# Nanobody swaps against a sponge protein repair methyltransferase

The target is protein-L-isoaspartate(D-aspartate) O-methyltransferase from Geodia barretti.

Target sequence: MMAIMAEQLHLEPGCRVLEIGSGTGYNAAILAHIVGDSGGVITVDIDQDIVDEASGNLSKAGDGDVEVVRGDGFEGFSAGQPYDRIMVTVGARDVSPHWVEQLKNGGIMVVPLWFKGFNLSVALEKRDGRP

Starting nanobody, numbered sequentially along the chain: QVQLVESGGGLVQVGGSLRLSCVVSGSISSSYFIGWYRQAPGKRREMVADIFGKTNKRYAGSVKGRFTISRDNAKKTSYLQMNNVKPEDTGVYYCRLISSDDYWGQGTQVTVSS

Here is the predicted structure of the unmutated complex.
Amino acid sequence: MMAIMAEQLHLEPGCRVLEIGSGTGYNAAILAHIVGDSGGVITVDIDQDIVDEASGNLSKAGDGDVEVVRGDGFEGFSAGQPYDRIMVTVGARDVSPHWVEQLKNGGIMVVPLWFKGFNLSVALEKRDGRP
Amino acid sequence: QVQLVESGGGLVQVGGSLRLSCVVSGSISSSYFIGWYRQAPGKRREMVADIFGKTNKRYAGSVKGRFTISRDNAKKTSYLQMNNVKPEDTGVYYCRLISSDDYWGQGTQVTVSS
């Protein structure tokens, strides 16, 4: 799953990545490894307990390229925009306009959309202001 | 409870240089994402430069090639080196932790004069 989504994102060293849904911090750490010291990851979760757990896990692993923030993932995280890549790791019924706004022109986002009982991993590239 | 304190603002002549400092105090990780913003009178606050992760730096187009952002993690201090300043660089400069909407400095005034 993560390898497929990372491939769909076309992650490169130096990318600024926004992850929606932090979980344990495991995926954020993988993203940070792929983009390297010249890139960085912000990961957003609405639950403070999840933010605390992910922050602790990442601190123990020494991942200084990851920032865990609490927030409503539907709103993205405007302070770090524009992002080169956005990965949504929680189910979504639609693409947030905030994600589109915060994505750099030429940037790519991957969204797992629930459609007619199926989870689909959809890759969107922003061209001239619209994916 | 985190505090950010900007310093180094003042009057500078067109074409001159000025170095701003932002000292971060309180309970933060040794690895933090930090940004510099500015606000001219009657205008919205705009991003000037930031550090994302360890070495990723970004600059607003209007300052690229003239300003340099840096961070000294041991001193918990970020610097904004402003070179070849222009009248449009006049404004109040703020630093912030990117991780929170509430972690801003009080601002330091930069005034570029002819």

Every structure and binding effect described here is a computed prediction, and none has been measured.

## CDR1 and the target's Gly64 to Glu67 stretch

What does Tyr32Lys do in the binder's CDR1? The tyrosine has no lasting contact with the target. Predicted affinity is about the same, so the starting design remains the current lead. The lysine hydrogen-bonds to the backbone of target Gly64 and Val66, but the pose shifts, and binder Phe33 trades target Asp65, Val66 and Glu67 for Arg16 and Gly80. The gains and losses may cancel.

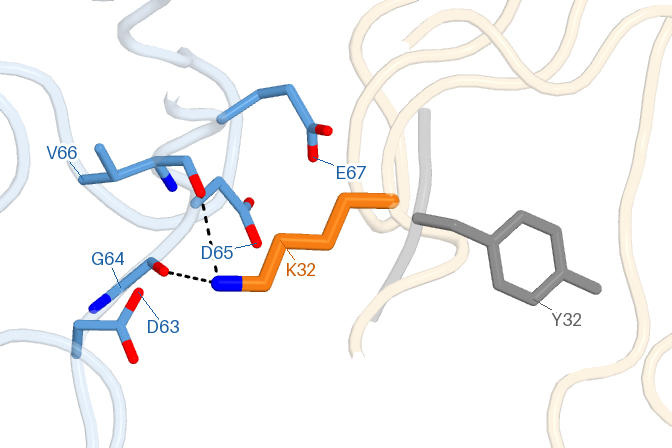
Tyr32Lys near target Gly64, Val66 and Glu67, with the old side chain in gray, the new one in orange and target residues in blue. Only one of the repeated predictions is pictured each time, with dashes for its possible hydrogen bonds; the text goes by what most predictions agree on, which may be fewer bonds.

How does Phe33Tyr fare next door? The binder's phenylalanine rests against target Val41, Ile42 and Asp65 through Glu67. The swap is expected to reduce affinity and is dropped. No reliable pose emerges, but the added hydroxyl may be hard to accommodate against the nonpolar valine and isoleucine.

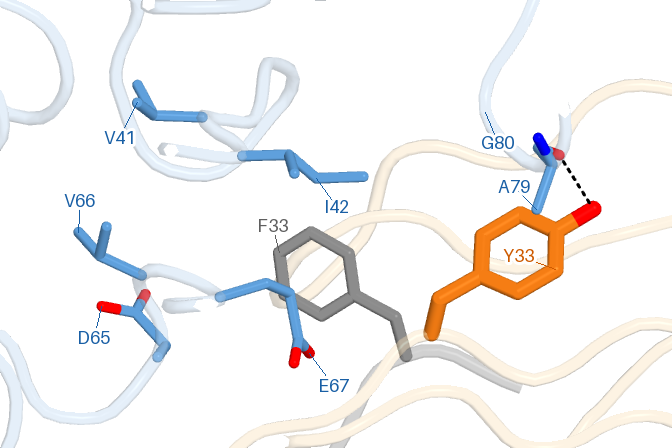
Phe33Tyr with target Val41, Ile42, Asp65 and Glu67.

## CDR2 and its neighbours, around target Arg16 and Asp37

What happens with Asn56Asp? This CDR2 asparagine hydrogen-bonds to target Arg16 and to the backbone of Gly14 and Ser38. Predicted affinity is far lower, and the candidate is set aside. Its placement on the target is uncertain. An acid beside an arginine looks attractive, but aspartate lacks the amide's hydrogen-bond donor, which the target's backbone carbonyls probably need.

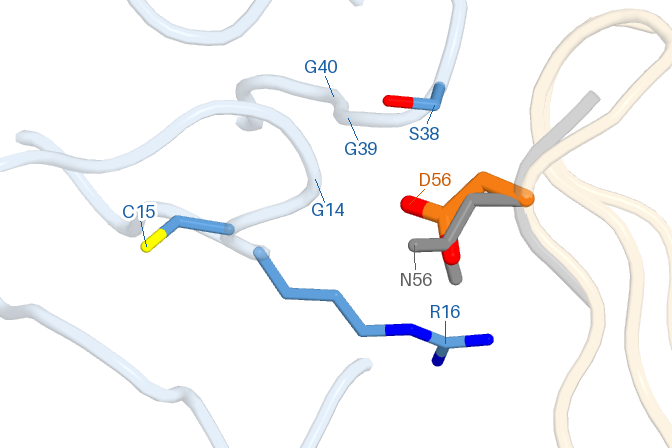
Asn56Asp, laid onto the earlier pose, with target Gly14, Arg16 and Ser38.

What comes of lengthening an acid with Asp50Glu? The binder's aspartate forms a salt bridge with target Arg16. Predicted affinity is lower, so the aspartate stays. Glutamate keeps the bridge, and binder Phe33 moves much as it does with Tyr32Lys. The contacts leave the loss unexplained, though a longer, more flexible acid may cost more to hold in place.

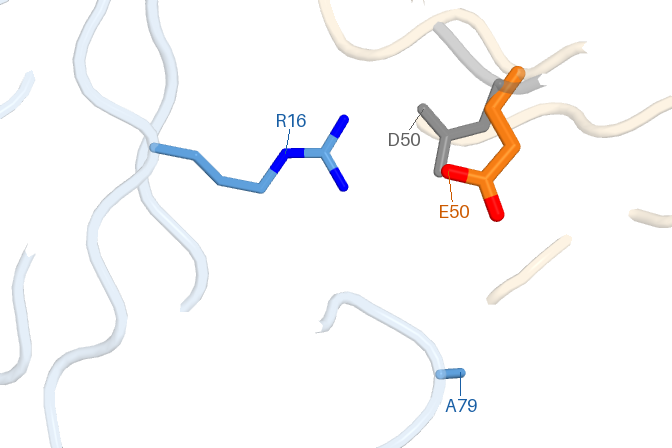
Asp50Glu with target Arg16 and Ala79.

How does the charge reversal Lys54Glu play out? The CDR2 lysine lies along target Asp37, Gly64 and Asp65, with a salt bridge to Asp37 and a backbone hydrogen bond to Asp65. This swap is expected to reduce affinity and is not kept. The candidate has no dependable pose, but a glutamate would presumably be repelled by both target aspartates.

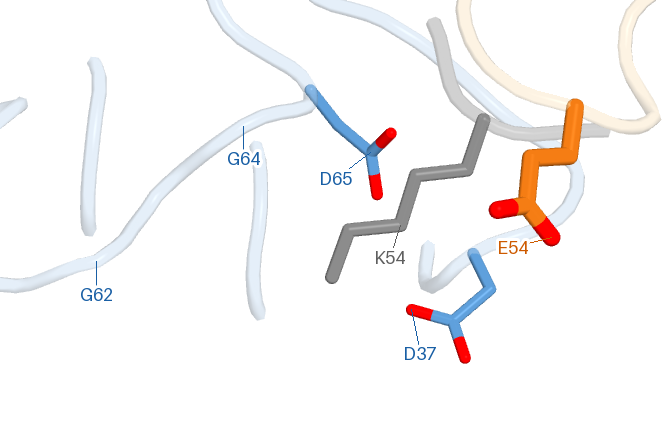
Lys54Glu with target Asp37, Gly64 and Asp65.

What about Phe52Asp + Asn56Trp? Binder Phe52 sits against target Arg16, Gly40, Val41, Ile42 and Tyr83, while Asn56 bonds to target Gly14, Arg16 and Ser38. The pair is expected to reduce affinity sharply and is discarded. With no trustworthy pose, either swap could be responsible: one puts charge on a largely nonpolar patch, and the other replaces a compact amide with a bulky ring.

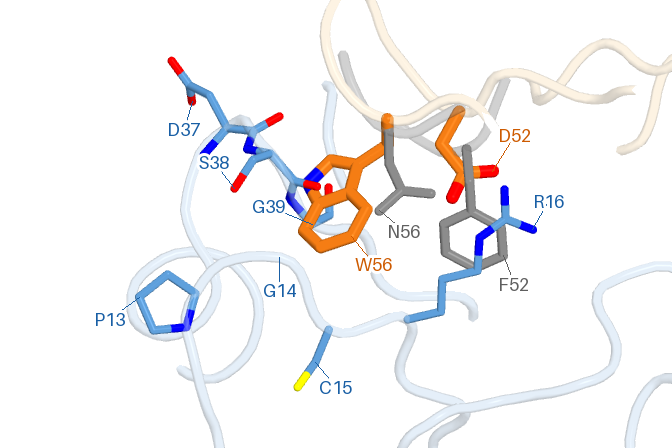
Phe52Asp + Asn56Trp, laid onto the earlier pose, with target Gly14, Arg16, Asp37 and Ser38.

Where does Ser31Glu + Arg58Phe lead? Ser31 in CDR1 hydrogen-bonds to the backbone of target Gly64. Arg58 in CDR2 bonds to the backbone of target Gln81 and Pro82 and lies against the like-charged Arg16. Predicted affinity is much lower, leaving the current lead in place. The binding geometry is unresolved. Glutamate may be unwelcome beside an acidic loop, and phenylalanine cannot make arginine's hydrogen bonds, but these effects cannot be separated.

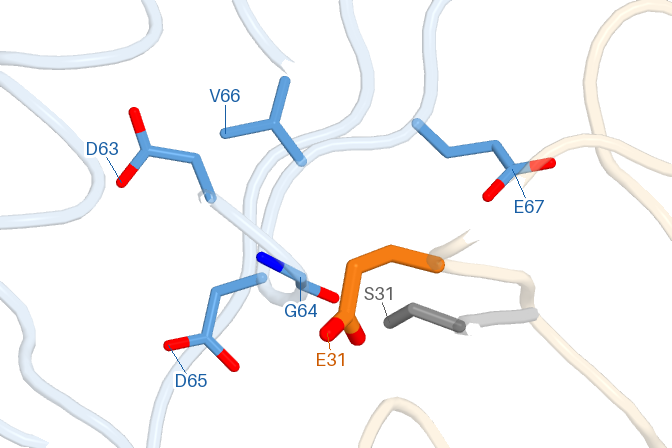
Ser31Glu, laid onto the earlier pose, with target Asp63, Gly64 and Asp65.

What is the effect of Asp50Trp + Lys54Ser? The original binder residues form salt bridges with target Arg16 and Asp37, respectively. A large drop in affinity is predicted, and neither swap is kept. No convincing pose is found. Losing both charge pairs is a plausible cause, though tryptophan's bulk could also matter.

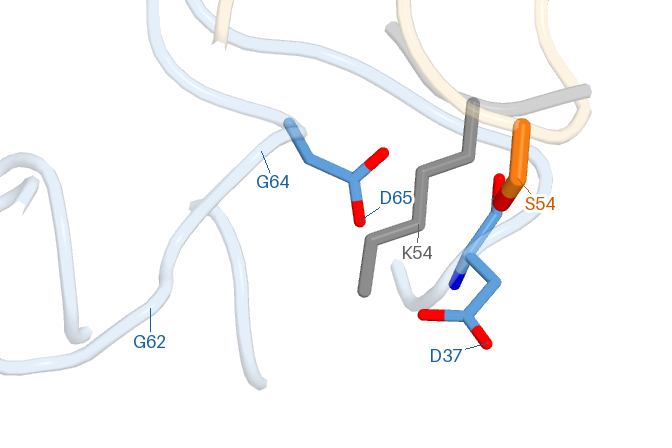
Lys54Ser, laid onto the earlier pose, with target Asp37, Gly64 and Asp65.

How does Thr55Arg + Arg58Ile turn out? Binder Thr55 hydrogen-bonds to the backbone of target Asp37, and Arg58 lies against target Arg16 and Pro82. Predicted affinity is far lower, so this candidate is dropped. Its pose is unclear. A long arginine may disrupt the close approach to Asp37, or isoleucine may suit its polar surroundings poorly.

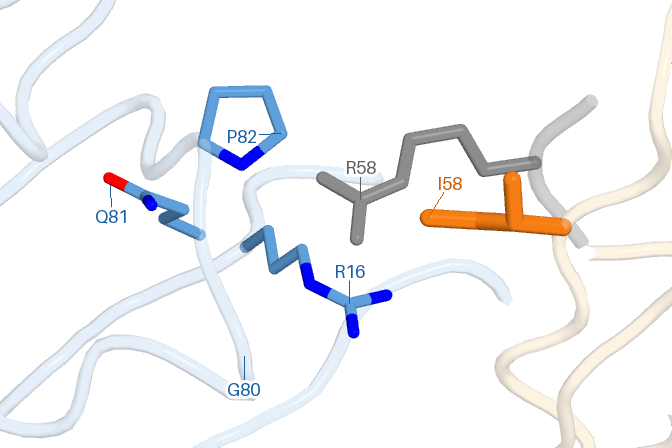
Arg58Ile with target Arg16, Gln81 and Pro82.

What does Tyr32Lys + Phe52Leu bring? Binder Tyr32 has no steady partner, while Phe52 covers the target patch around Gly40 and Ile42. The pair is expected to enhance affinity and becomes the current lead. Lys32 touches target Gly64, and Leu52 keeps target Arg16, Gly40 and Ile42 while giving up Val41 and Tyr83. Binder Phe33 shifts toward target Arg16, Phe77 and Gly80. Since Tyr32Lys alone changes little, the smaller leucine probably helps the surfaces settle together, perhaps with the lysine's assistance.

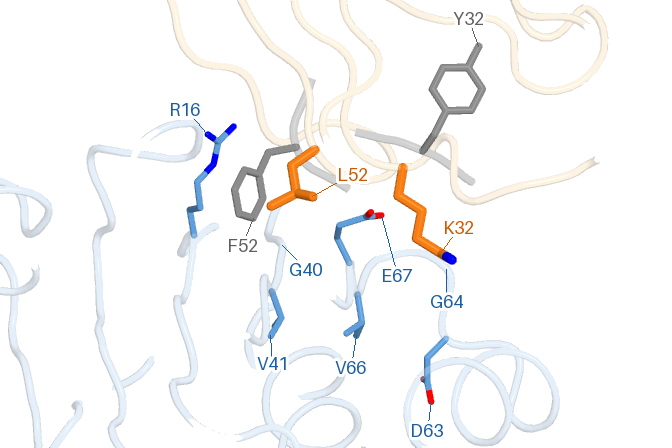
Tyr32Lys + Phe52Leu with target Arg16, Gly40, Val41 and Gly64.

## CDR3 and the edges of the interface

What follows from trimming CDR3 with Ile98Val? In the current lead, the isoleucine leans on target Phe77. Predicted affinity is lower, so isoleucine is retained. Valine still reaches the ring, while binder Phe33 loses target Arg16 and gains Glu67. The shorter side chain probably buries less nonpolar surface.

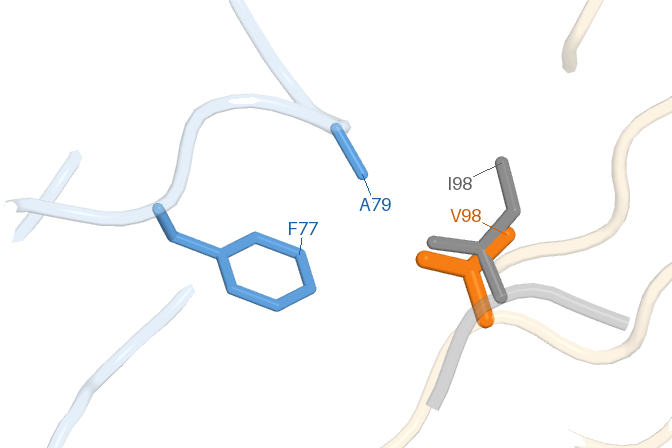
Ile98Val with target Phe77 and Ala79.

What does Ser29Arg do in CDR1? The serine makes no sustained contact with the target. Predicted affinity is essentially unchanged, and the swap is not adopted. Arginine forms a salt bridge with target Asp52, but at the edge of an interface such a bridge may barely repay the cost of shedding water and immobilizing a long side chain.

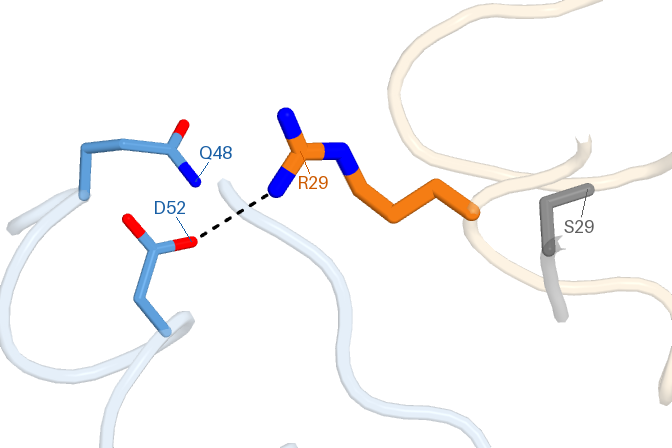
Ser29Arg with target Gln48 and Asp52.

How does Gly53Glu affect CDR2? The glycine only grazes target Gly64 and Asp65. The swap is expected to reduce affinity, and glycine stays. Glutamate makes fuller contact with both, but binder Lys54 loses its salt bridge to target Asp37 and binder Leu52 loses target Arg16. Added bulk and negative charge beside Asp65 probably disturb these neighbours.

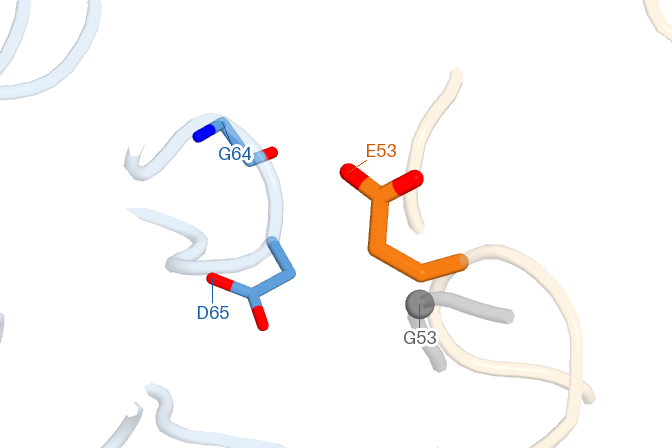
Gly53Glu with target Gly64 and Asp65.

What happens with Arg58Asn? In the current lead, this binder arginine forms a salt bridge with target Asp84 but also presses against the positive target Arg16. Predicted affinity is higher, making this candidate the current lead. Asparagine just brushes target Arg16 and Gly80 through Pro82, and binder Lys54 replaces its backbone hydrogen bond to target Asp65 with a salt bridge. Relief from repulsion likely outweighs the lost Asp84 bridge. The earlier phenylalanine and isoleucine also remove the charge, but they are bulkier, nonpolar and accompanied by other swaps.

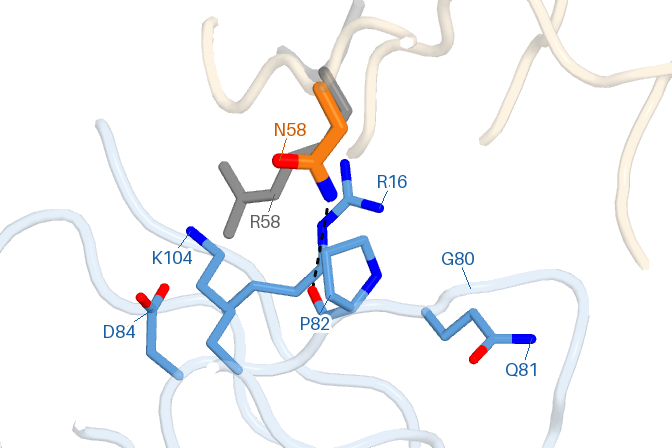
Arg58Asn with target Arg16, Gln81, Pro82 and Asp84.

## The loops facing target Asp37, Ile42 and Glu67

What comes of Phe33Met + Thr55Ser? Binder Phe33 now touches target Arg16, Ile42, Phe77, Ala79 and Gly80, and Thr55 bonds to the backbone of target Asp37. Together the swaps are expected to enhance affinity, and both enter the current lead. Methionine lies against target Ile42 and Glu67, with a backbone hydrogen bond to Glu67, while serine preserves the Asp37 bond. Binder Lys32 gains a salt bridge to target Glu67, and binder Ser31 bonds to target Gly64. Slimmer side chains may let the loops seat better, but neither swap is tested alone.

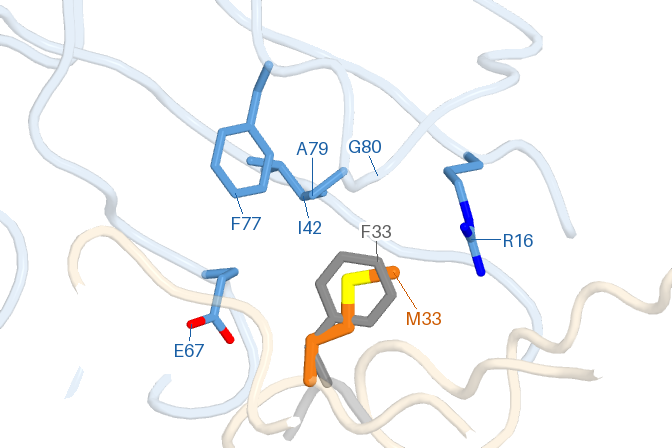
Phe33Met with target Arg16, Ile42, Glu67 and Phe77.

How does Met33Phe + Lys54Arg compare? Binder Met33 contacts target Ile42 and Glu67, while Lys54 touches target Asp37 and pairs with Asp65. Predicted affinity holds about level, so the current lead stands. The ring reaches target Arg16, Phe77 and Gly80 again, and arginine bridges to Asp37 instead of Asp65. Binder Ser31 and Lys32 lose their newly gained bonds, which may offset the broader contact.

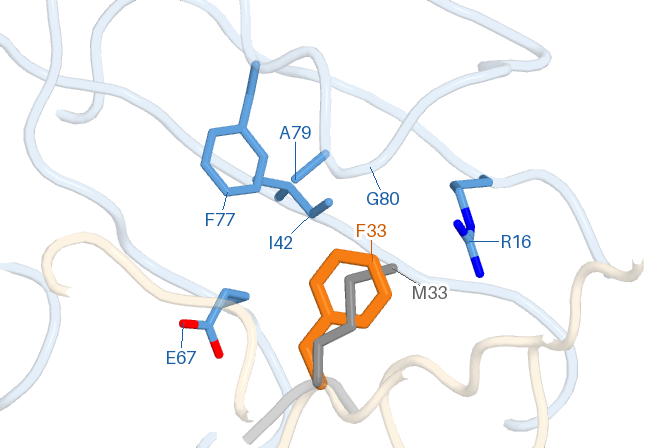
Met33Phe with target Arg16, Ile42, Glu67 and Phe77.

What does Lys54Arg do by itself? The binder's lysine sits between target Asp37 and Asp65, bridging to the latter. No real change in affinity is predicted, and lysine stays. Arginine bridges to both aspartates, so positive charge seems to matter more than which residue supplies it. Read with the previous candidate, this also suggests that methionine and phenylalanine serve about equally at position 33.

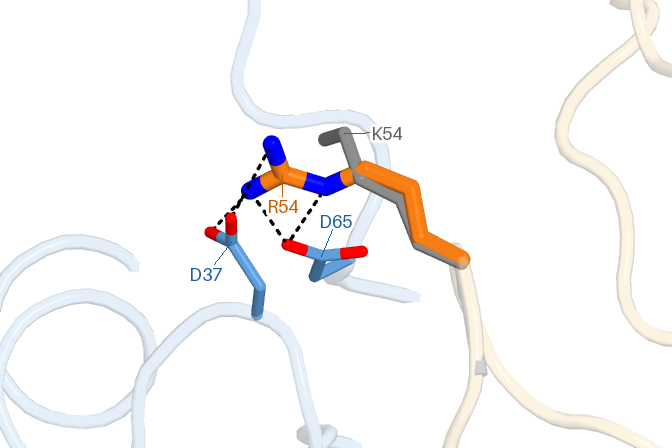
Lys54Arg with target Asp37 and Asp65.

What results from Ser31Arg + Ser100Arg? Ser31 in CDR1 bonds to the backbone of target Gly64 and touches Asp65, while Ser100 in CDR3 bonds to the backbone of target Arg70. Predicted affinity is far lower, and both serines stay. Arg31 bridges to target Asp65 and Arg100 to target Asp52, but both serine bonds vanish. Binder Leu52, Lys54 and Ser55 also lose their links to target Ile42, Asp65 and Asp37, respectively. One or both arginines probably gain their salt bridges at the expense of the central fit.

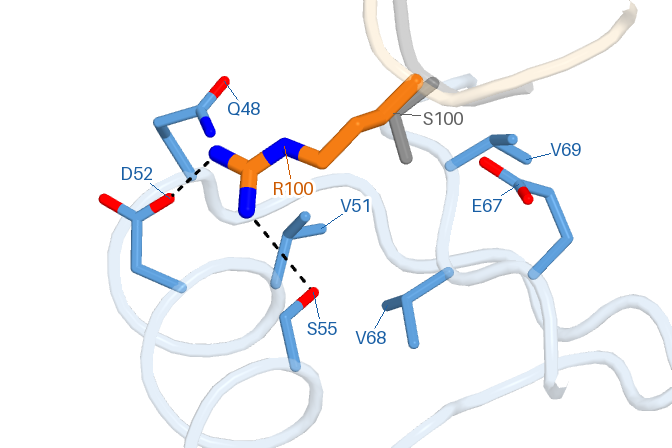
Ser100Arg, with the old binder laid onto the new pose, near target Val51, Asp52 and Glu67.

## What this target wants from a binder

The best design carries Tyr32Lys + Phe33Met + Phe52Leu + Thr55Ser + Arg58Asn. Its predicted affinity is far higher than that of the start, and its modelled interface is moderately confident.

Final sequence: QVQLVESGGGLVQVGGSLRLSCVVSGSISSSKMIGWYRQAPGKRREMVADILGKSNKNYAGSVKGRFTISRDNAKKTSYLQMNNVKPEDTGVYYCRLISSDDYWGQGTQVTVSS

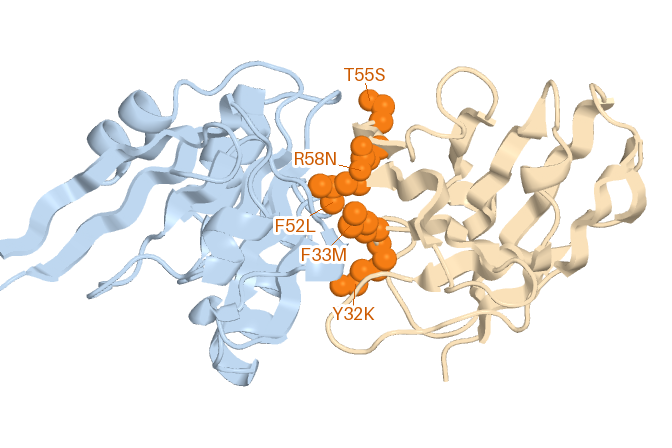
The final complex, with the target in pale blue, the binder in pale orange and side chains that differ from the start as orange spheres.

The predictions favor a closely fitted CDR2. Binder position 50 suits a short acid paired with target Arg16, position 54 a positive charge between target Asp37 and Asp65, and position 56 an asparagine bonding to the target backbone. Glycine at 53, serine at 55 and a small, neutral, polar residue at 58 complete the preferred loop.

Nonpolar contact comes from binder Leu52 and either methionine or phenylalanine at 33, both against target Ile42, and from binder Ile98 against target Phe77. Serines at 31 and 100 bond to the target backbone, and binder Lys32 can pair with target Glu67, although that swap alone brings no predicted gain.

The predictions argue against acids at binder positions 53, 54 and 56, a longer acid at 50, tyrosine at 33, valine at 98 and a positive charge crowding target Arg16. They also discourage large replacements for the small backbone-binding residues, though that evidence comes from paired swaps. New salt bridges do not reliably raise predicted affinity, especially when they displace existing contacts.